Side-chain changes in a minibinder against a SipL SPOCS domain-containing protein

The target is a SipL SPOCS domain-containing protein from a Bacillota bacterium.

Target sequence: MGFISDQLSPENFQDHLLKTLKVICKHQVQQPDNEVTVTPAAIPVEPVTVSITPLSFTTIVDQDKVFNTWELEVLVVDADGTVFLTVVPYQEDAVVCPVDLTQWPGQNVVQKHDVEFRLIGDPIVDEGDVTIRFVINYCLVVAKEVLVKVNGAIPFCG

Starting binder sequence: SEVERRFRKLVEAMRNAKPSDVGKMIRLSKDAVAYFERVDGKAIVTRFPNITRSEATLVVRMIRRRLNMPAEAYFKKGDWFVKVDRKEFMKRVN

Modelled complex:
Amino acid sequence: MGFISDQLSPENFQDHLLKTLKVICKHQVQQPDNEVTVTPAAIPVEPVTVSITPLSFTTIVDQDKVFNTWELEVLVVDADGTVFLTVVPYQEDAVVCPVDLTQWPGQNVVQKHDVEFRLIGDPIVDEGDVTIRFVINYCLVVAKEVLVKVNGAIPFCG
Amino acid sequence: SEVERRFRKLVEAMRNAKPSDVGKMIRLSKDAVAYFERVDGKAIVTRFPNITRSEATLVVRMIRRRLNMPAEAYFKKGDWFVKVDRKEFMKRVN
């Protein structure tokens, strides 16, 4: 004994276009050896403490590579309590996805999740220059916007 | 936007700055002022007595992005200061 439901009648099905993201590459990234040097407006009084905070990034995708340039806020706090702040561009080493990212049409959507900039050791102060070593960690997602044709009924209220 | 208007006023004031303007007020809006701290052959330094760290970062970011040049801020005795190289600044705004 079978039954048939009329709630999903074939004549109520229509083609619809769904705009979605097709994930091409998902990759845990660790850039282990990064360095920036800043020159504060005055010679900082040692010891210093430092911080690096990513403000934004710009990404270029080329074949199997993702090139990222970060905009970094760099703080140097000296023993007198003076805070020196600069913003510098930093290009990390290219990230390799194991596919040719250009073989799909559409705009690239690049996301970085769980971004961490972790300092390595103490900053090096040399004649007023402050050198900061750090690791960059994040989960990279590279996707394409695609239109997917689906055949189905539109829900009743919304 | 208000941020862009304040930035334009700051840049115009800096563009016209002379060494004799040290101490001169820069009116950015009815609620925001800055002062010239240093204007010489090397640098223009502007003092902002009433901004946050995030606002200082924004000024530095806008100089870097809009004028394609470095800038630095520093906080000392309750005020933020923003420093640029004067020769490089003048190349970008003239």

All complexes described here are computer models, and every binding outcome is a prediction drawn from them rather than a measurement.

The first variant carries Arg64Phe/Ala71Asp, and predicted affinity falls sharply relative to the starting design. On the binder's second helix, Arg64 originally lies against target Val87 and forms a salt bridge with target Glu71, while the backbone of loop residue Ala71 hydrogen-bonds to target Thr86. Phenylalanine cannot form that salt bridge, but the variant has no reliable modeled pose, so the cause is uncertain. The starting design remains the incumbent, the best so far.

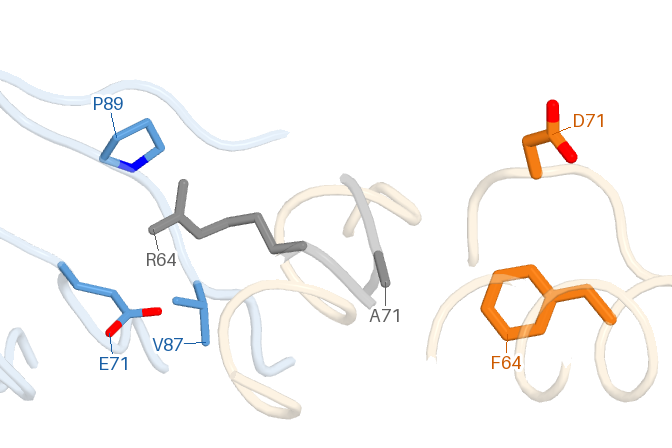
Arg64Phe/Ala71Asp laid onto the earlier pose near target Glu71, Val87 and Pro89, with old side chains gray, new ones orange and target residues blue. Dashes in these pictures mark polar contacts in a single prediction; the text goes by what most predictions agree on, which may be fewer bonds.

With Ala73Trp/Phe75Met, predicted affinity drops steeply. Both positions lie on the binder's fourth strand, where Ala73 pairs backbone to backbone with target Leu85 and Phe75 with target Val83, each also packing against its partner. No dependable pose emerges. Tryptophan may be too large for a site where two backbones approach so closely.

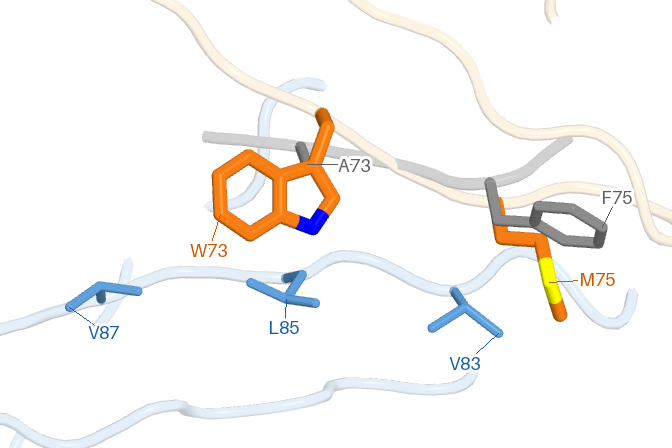
Ala73Trp/Phe75Met beside target Val83, Leu85 and Val87.

Tyr74Lys/Phe75Tyr lowers predicted affinity greatly. In the incumbent, Tyr74 rests against target Ala41 and Phe84, next to the contact between Phe75 and target Val83. Lysine trades a broad ring for a flexible, charged chain that may suit this nonpolar patch poorly, although the variant cannot be placed with confidence.

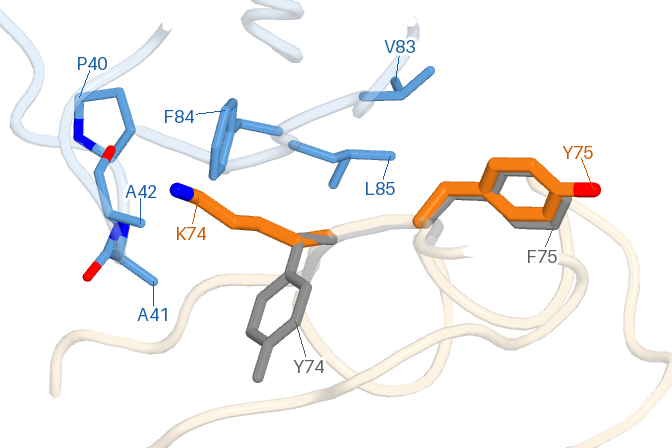
Tyr74Lys/Phe75Tyr laid onto the earlier pose near target Ala41, Val83 and Phe84.

For Arg53Gln/Arg61Gln, predicted affinity rises. Both sites are on the second helix, and Gln53 packs against target Leu75 as the arginine did. Gln61 still touches target Leu55 and Glu71, gives up target Val87, and replaces the salt bridge to that glutamate with a hydrogen bond. Neutral amides may sit more comfortably than charged groups beside the leucines, though the two effects cannot be separated. This variant becomes the incumbent.

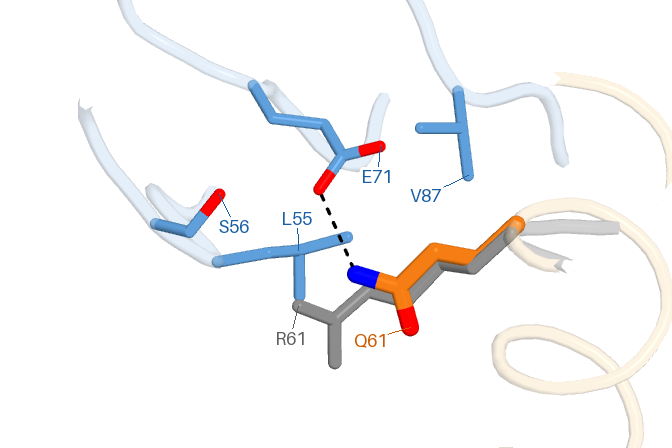
Arg61Gln with target Leu55, Ser56, Glu71 and Val87.

Predicted affinity falls with Ala71Trp/Glu72Gln. Ala71 only grazes target Thr86 in the incumbent, and the much larger tryptophan merely brushes target Leu85, Thr86 and Val87. On the fourth strand, Gln72 hydrogen-bonds to the backbone of target Thr39, where Glu72 reached that of target Ala41, and packs against target Pro40 and Ala41. Binder Ala73 loses its packing on target Leu85, which suggests that the pair disturbs the strand's fit.

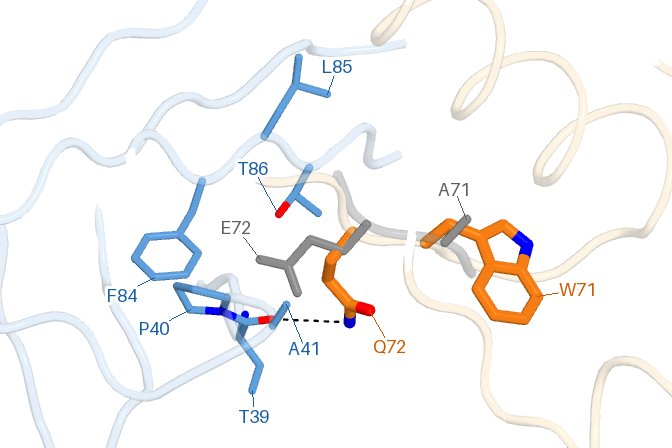
Ala71Trp/Glu72Gln near target Thr39, Pro40, Ala41 and Thr86.

Val60Ala/Glu72Asp brings a large fall in predicted affinity. From the second helix, Val60 covers target Leu85 and Val87, while Glu72 reaches the backbone of target Ala41. Both replacements are shorter and could leave these contacts out of reach, but the modeling does not settle on a pose.

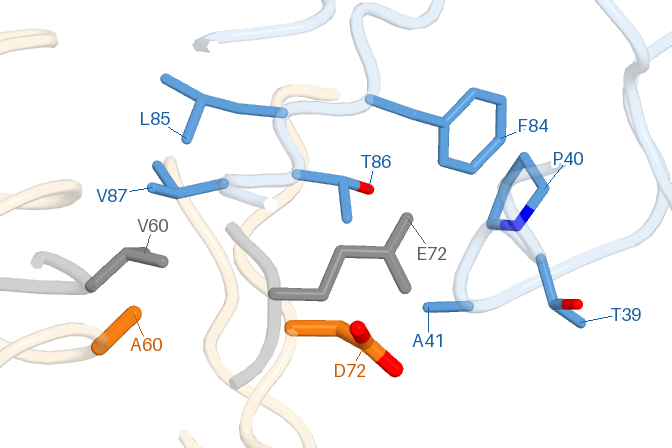
Val60Ala/Glu72Asp near target Ala41, Leu85 and Val87.

Under Ala71Leu/Phe75Tyr, predicted affinity holds about level. Leu71 makes a backbone hydrogen bond to target Thr86, which the alanine only grazed, and Tyr75 preserves both the strand pairing and the packing with target Val83. The added hydroxyl appears tolerable, pointing to Tyr74Lys as the likelier cause of the earlier loss. Neither mutation is kept.

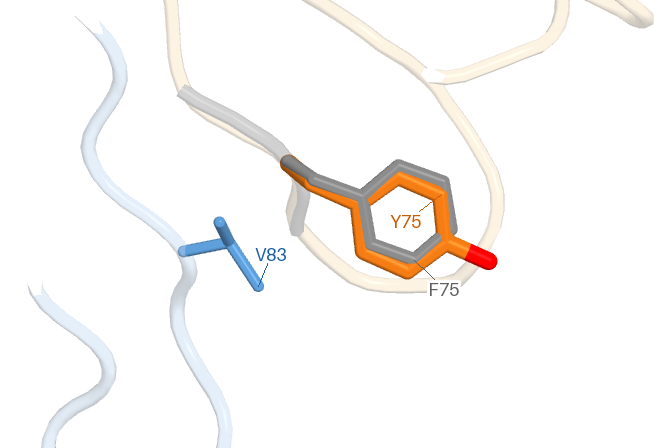
Phe75Tyr beside target Val83.

The variant Arg64Phe/Ala73Met sends predicted affinity far down. The incumbent's Arg64 packs against target Val87 and hydrogen-bonds to its backbone, and Ala73 fits against target Leu85. A rigid ring at one site or a longer chain at the other could crowd this target strand, but no trustworthy pose is available to show which.

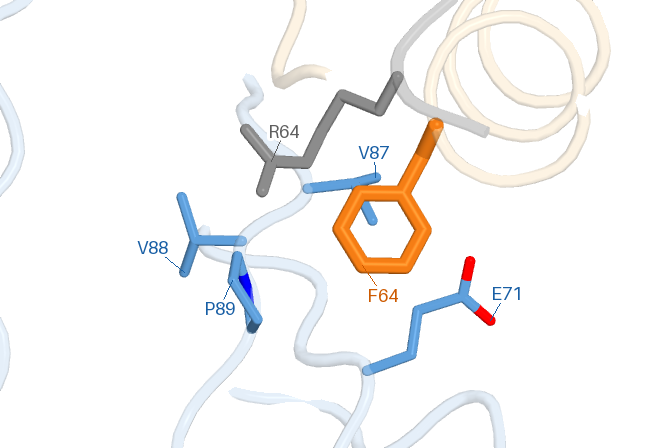
Arg64Phe with target Glu71, Val87, Val88 and Pro89.

With Val60Ala/Phe75Gly, predicted affinity falls a long way. Ala60 makes no lasting target contact where valine covered target Leu85 and Val87. Gly75 retains the backbone bond to target Val83 but has no side chain to pack there. Binder Gln53 also loses target Leu75, and binder Thr57 loses target Leu55 and its hydrogen bond to target Glu73. Removing nonpolar bulk seems to loosen the interface well beyond the mutated sites.

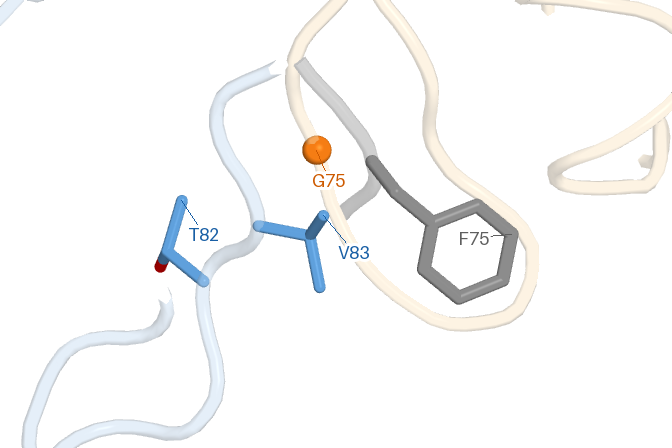
Phe75Gly beside target Thr82 and Val83.

Thr57Ser/Arg65Trp, both on the second helix, lowers predicted affinity. Ser57 keeps the hydrogen bond to target Glu73 and touches target Leu85, but lacks threonine's packing against target Leu55 and Glu73. Trp65 just skims target Ser56 and Glu71, where arginine formed a salt bridge, and binder Gln61 loses its hydrogen bond to the same glutamate. A new contact between binder Glu72 and target Thr86 apparently does not compensate.

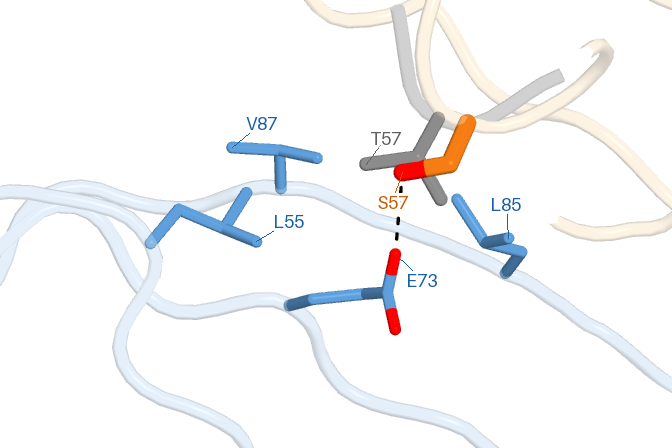
Thr57Ser with target Leu55, Glu73, Leu85 and Val87.

Predicted affinity declines for Thr57Ala/Asn68Asp. Ala57 touches target Leu85 but gives up threonine's packing on target Leu55 and its hydrogen bond to target Glu73. Binder Gln53 picks up a bond to that glutamate, while binder Tyr74 loses target Ala41. Loop position 68 makes no persistent target contact before or after, so the missing threonine is the more plausible cause, though an effect of the added charge remains possible.

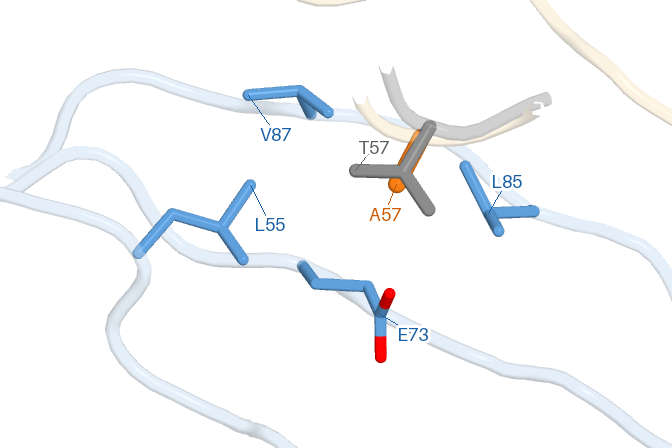
Thr57Ala with target Leu55, Glu73, Leu85 and Val87.

Val60Lys/Arg64Tyr causes a steep fall in predicted affinity. The original residues, one helical turn apart, both lie against target Val87, and Val60 also covers target Leu85. The variant's placement is unresolved, but burying a lysine charge on this nonpolar surface would probably be costly, and the tyrosine ring may fit poorly.

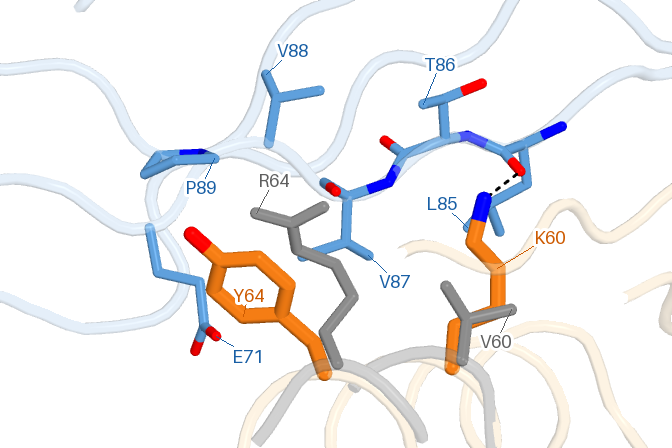
Val60Lys/Arg64Tyr near target Leu85, Val87 and Pro89.

With Arg64Leu/Glu72Gln, predicted affinity rises. Leu64 surrenders arginine's hydrogen bond to the backbone of target Val87 but packs against both that valine and target Pro89, a natural setting for a branched aliphatic chain. Gln72 packs against target Ala41 in place of the glutamate's hydrogen bond, and binder Arg65 gains packing on target Glu71. Since Glu72Gln also appeared in a variant that lost ground, leucine may contribute more, but neither is tested alone. Both mutations pass into the new incumbent.

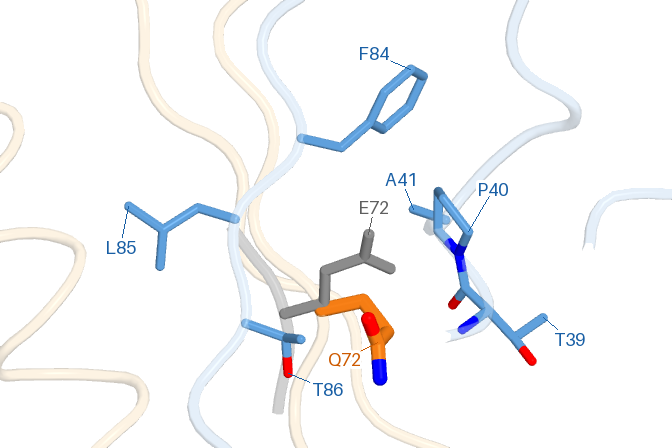
Glu72Gln near target Pro40, Ala41 and Thr86.

Gln61Asn/Ala73Met cuts predicted affinity severely, and no convincing pose results. Asparagine is one carbon shorter than glutamine and may miss the hydrogen bond to target Glu71. Methionine again enlarges the small residue paired with target Leu85, a change shared with an earlier steep loss.

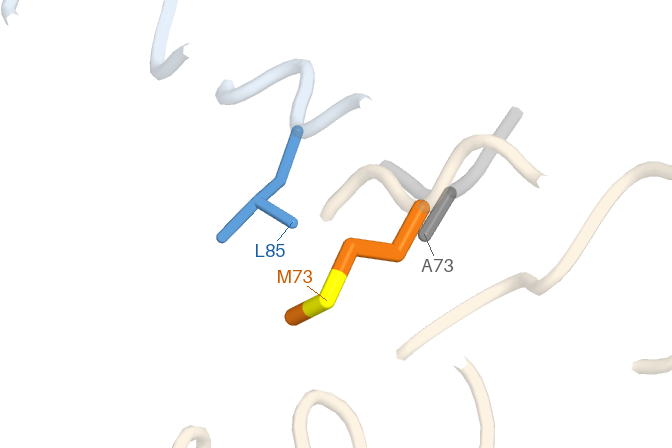
Ala73Met beside target Leu85.

For Gln61Phe/Ala71Val, predicted affinity falls markedly. Phe61 packs against target Glu71 and Val87 but cannot supply glutamine's hydrogen bond to the carboxylate. Val71 loses the backbone bond to target Thr86 that alanine makes in this incumbent. Although binder Tyr74 gains target Thr82, binder Thr57 loses packing on target Glu73 and Leu85, and binder Val60 on target Thr86, suggesting that the helix sits less snugly.

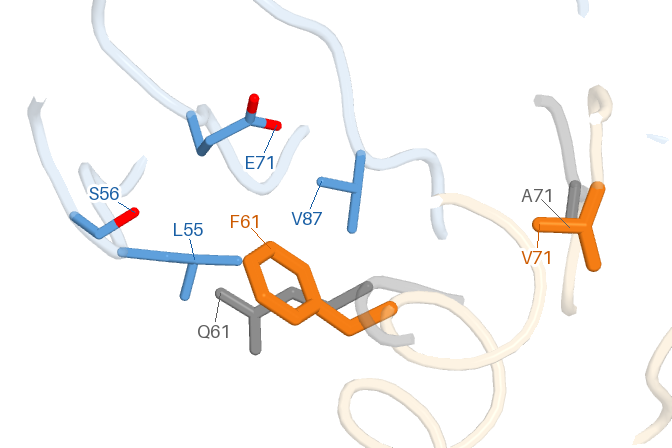
Gln61Phe/Ala71Val near target Leu55, Glu71 and Val87.

Leu64Ala/Ala73Leu produces a large drop in predicted affinity. Alanine is probably too short to span target Val87 and Pro89 as Leu64 does, while Leu73 adds bulk at the strand pairing with target Leu85. Without a credible pose, both explanations remain inferences, and the incumbent stands.

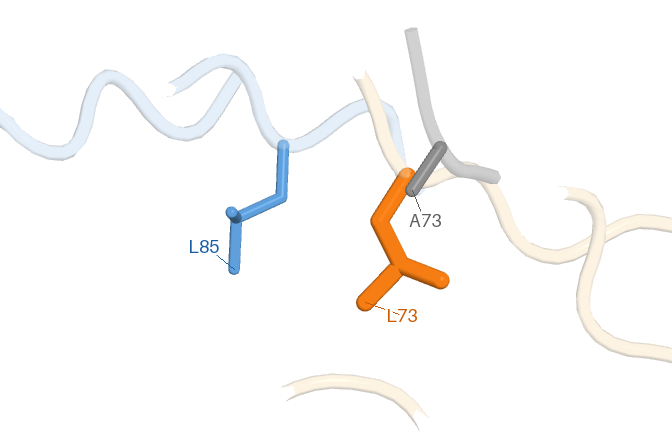
Ala73Leu beside target Leu85.

The best design overall carries Arg53Gln/Arg61Gln/Arg64Leu/Glu72Gln. Its interface is modeled with confidence, and its predicted affinity is far above that of the starting design.

Final binder sequence: SEVERRFRKLVEAMRNAKPSDVGKMIRLSKDAVAYFERVDGKAIVTRFPNITQSEATLVVQMILRRLNMPAQAYFKKGDWFVKVDRKEFMKRVN

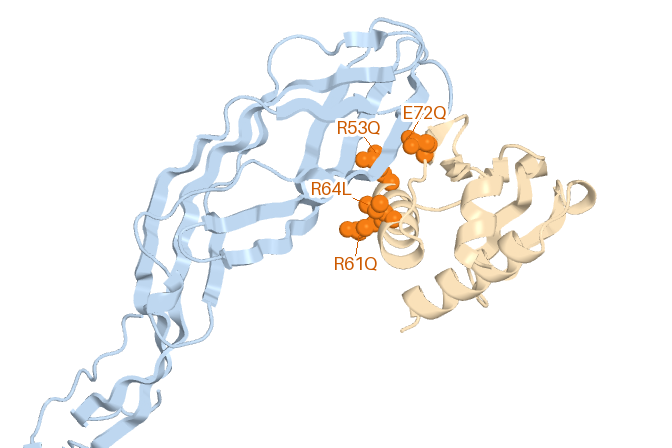
The final complex, with the target pale blue, the binder pale orange and the side chains that differ from the start shown as orange spheres.

The predictions favor a binder that pairs a strand with target Val83 and Leu85 and lays a helix across the neighboring side chains. On the binder's strand, position 73 appears to need a small residue, since every variant with tryptophan, methionine or leucine there fares far worse, although each has a second mutation. Tyr74 supplies a ring for target Ala41 and Phe84, position 75 accepts phenylalanine or tyrosine, and Gln72 rests against target Ala41. From the next strand, binder Trp80 covers target Val83 and Leu85, and binder Lys83 hydrogen-bonds to the backbone of target Ala41, though neither is varied. Extra bulk at loop position 71 brings no predicted gain.

On the helix, the predictions favor medium-sized aliphatic residues over the target's nonpolar strand: Val60 against target Leu85 and Val87, and Leu64 against target Val87 and Pro89. Binder Gln53 lies against target Leu75. The target's acidic residues appear to want polar partners, with binder Thr57 bonding to target Glu73, and binder Gln61 and Arg65 to target Glu71. The paired mutations advise against shrinking binder positions 57, 60, 61 or 64, putting lysine at 60 or 74, and placing aromatic rings at 61, 64 or 65.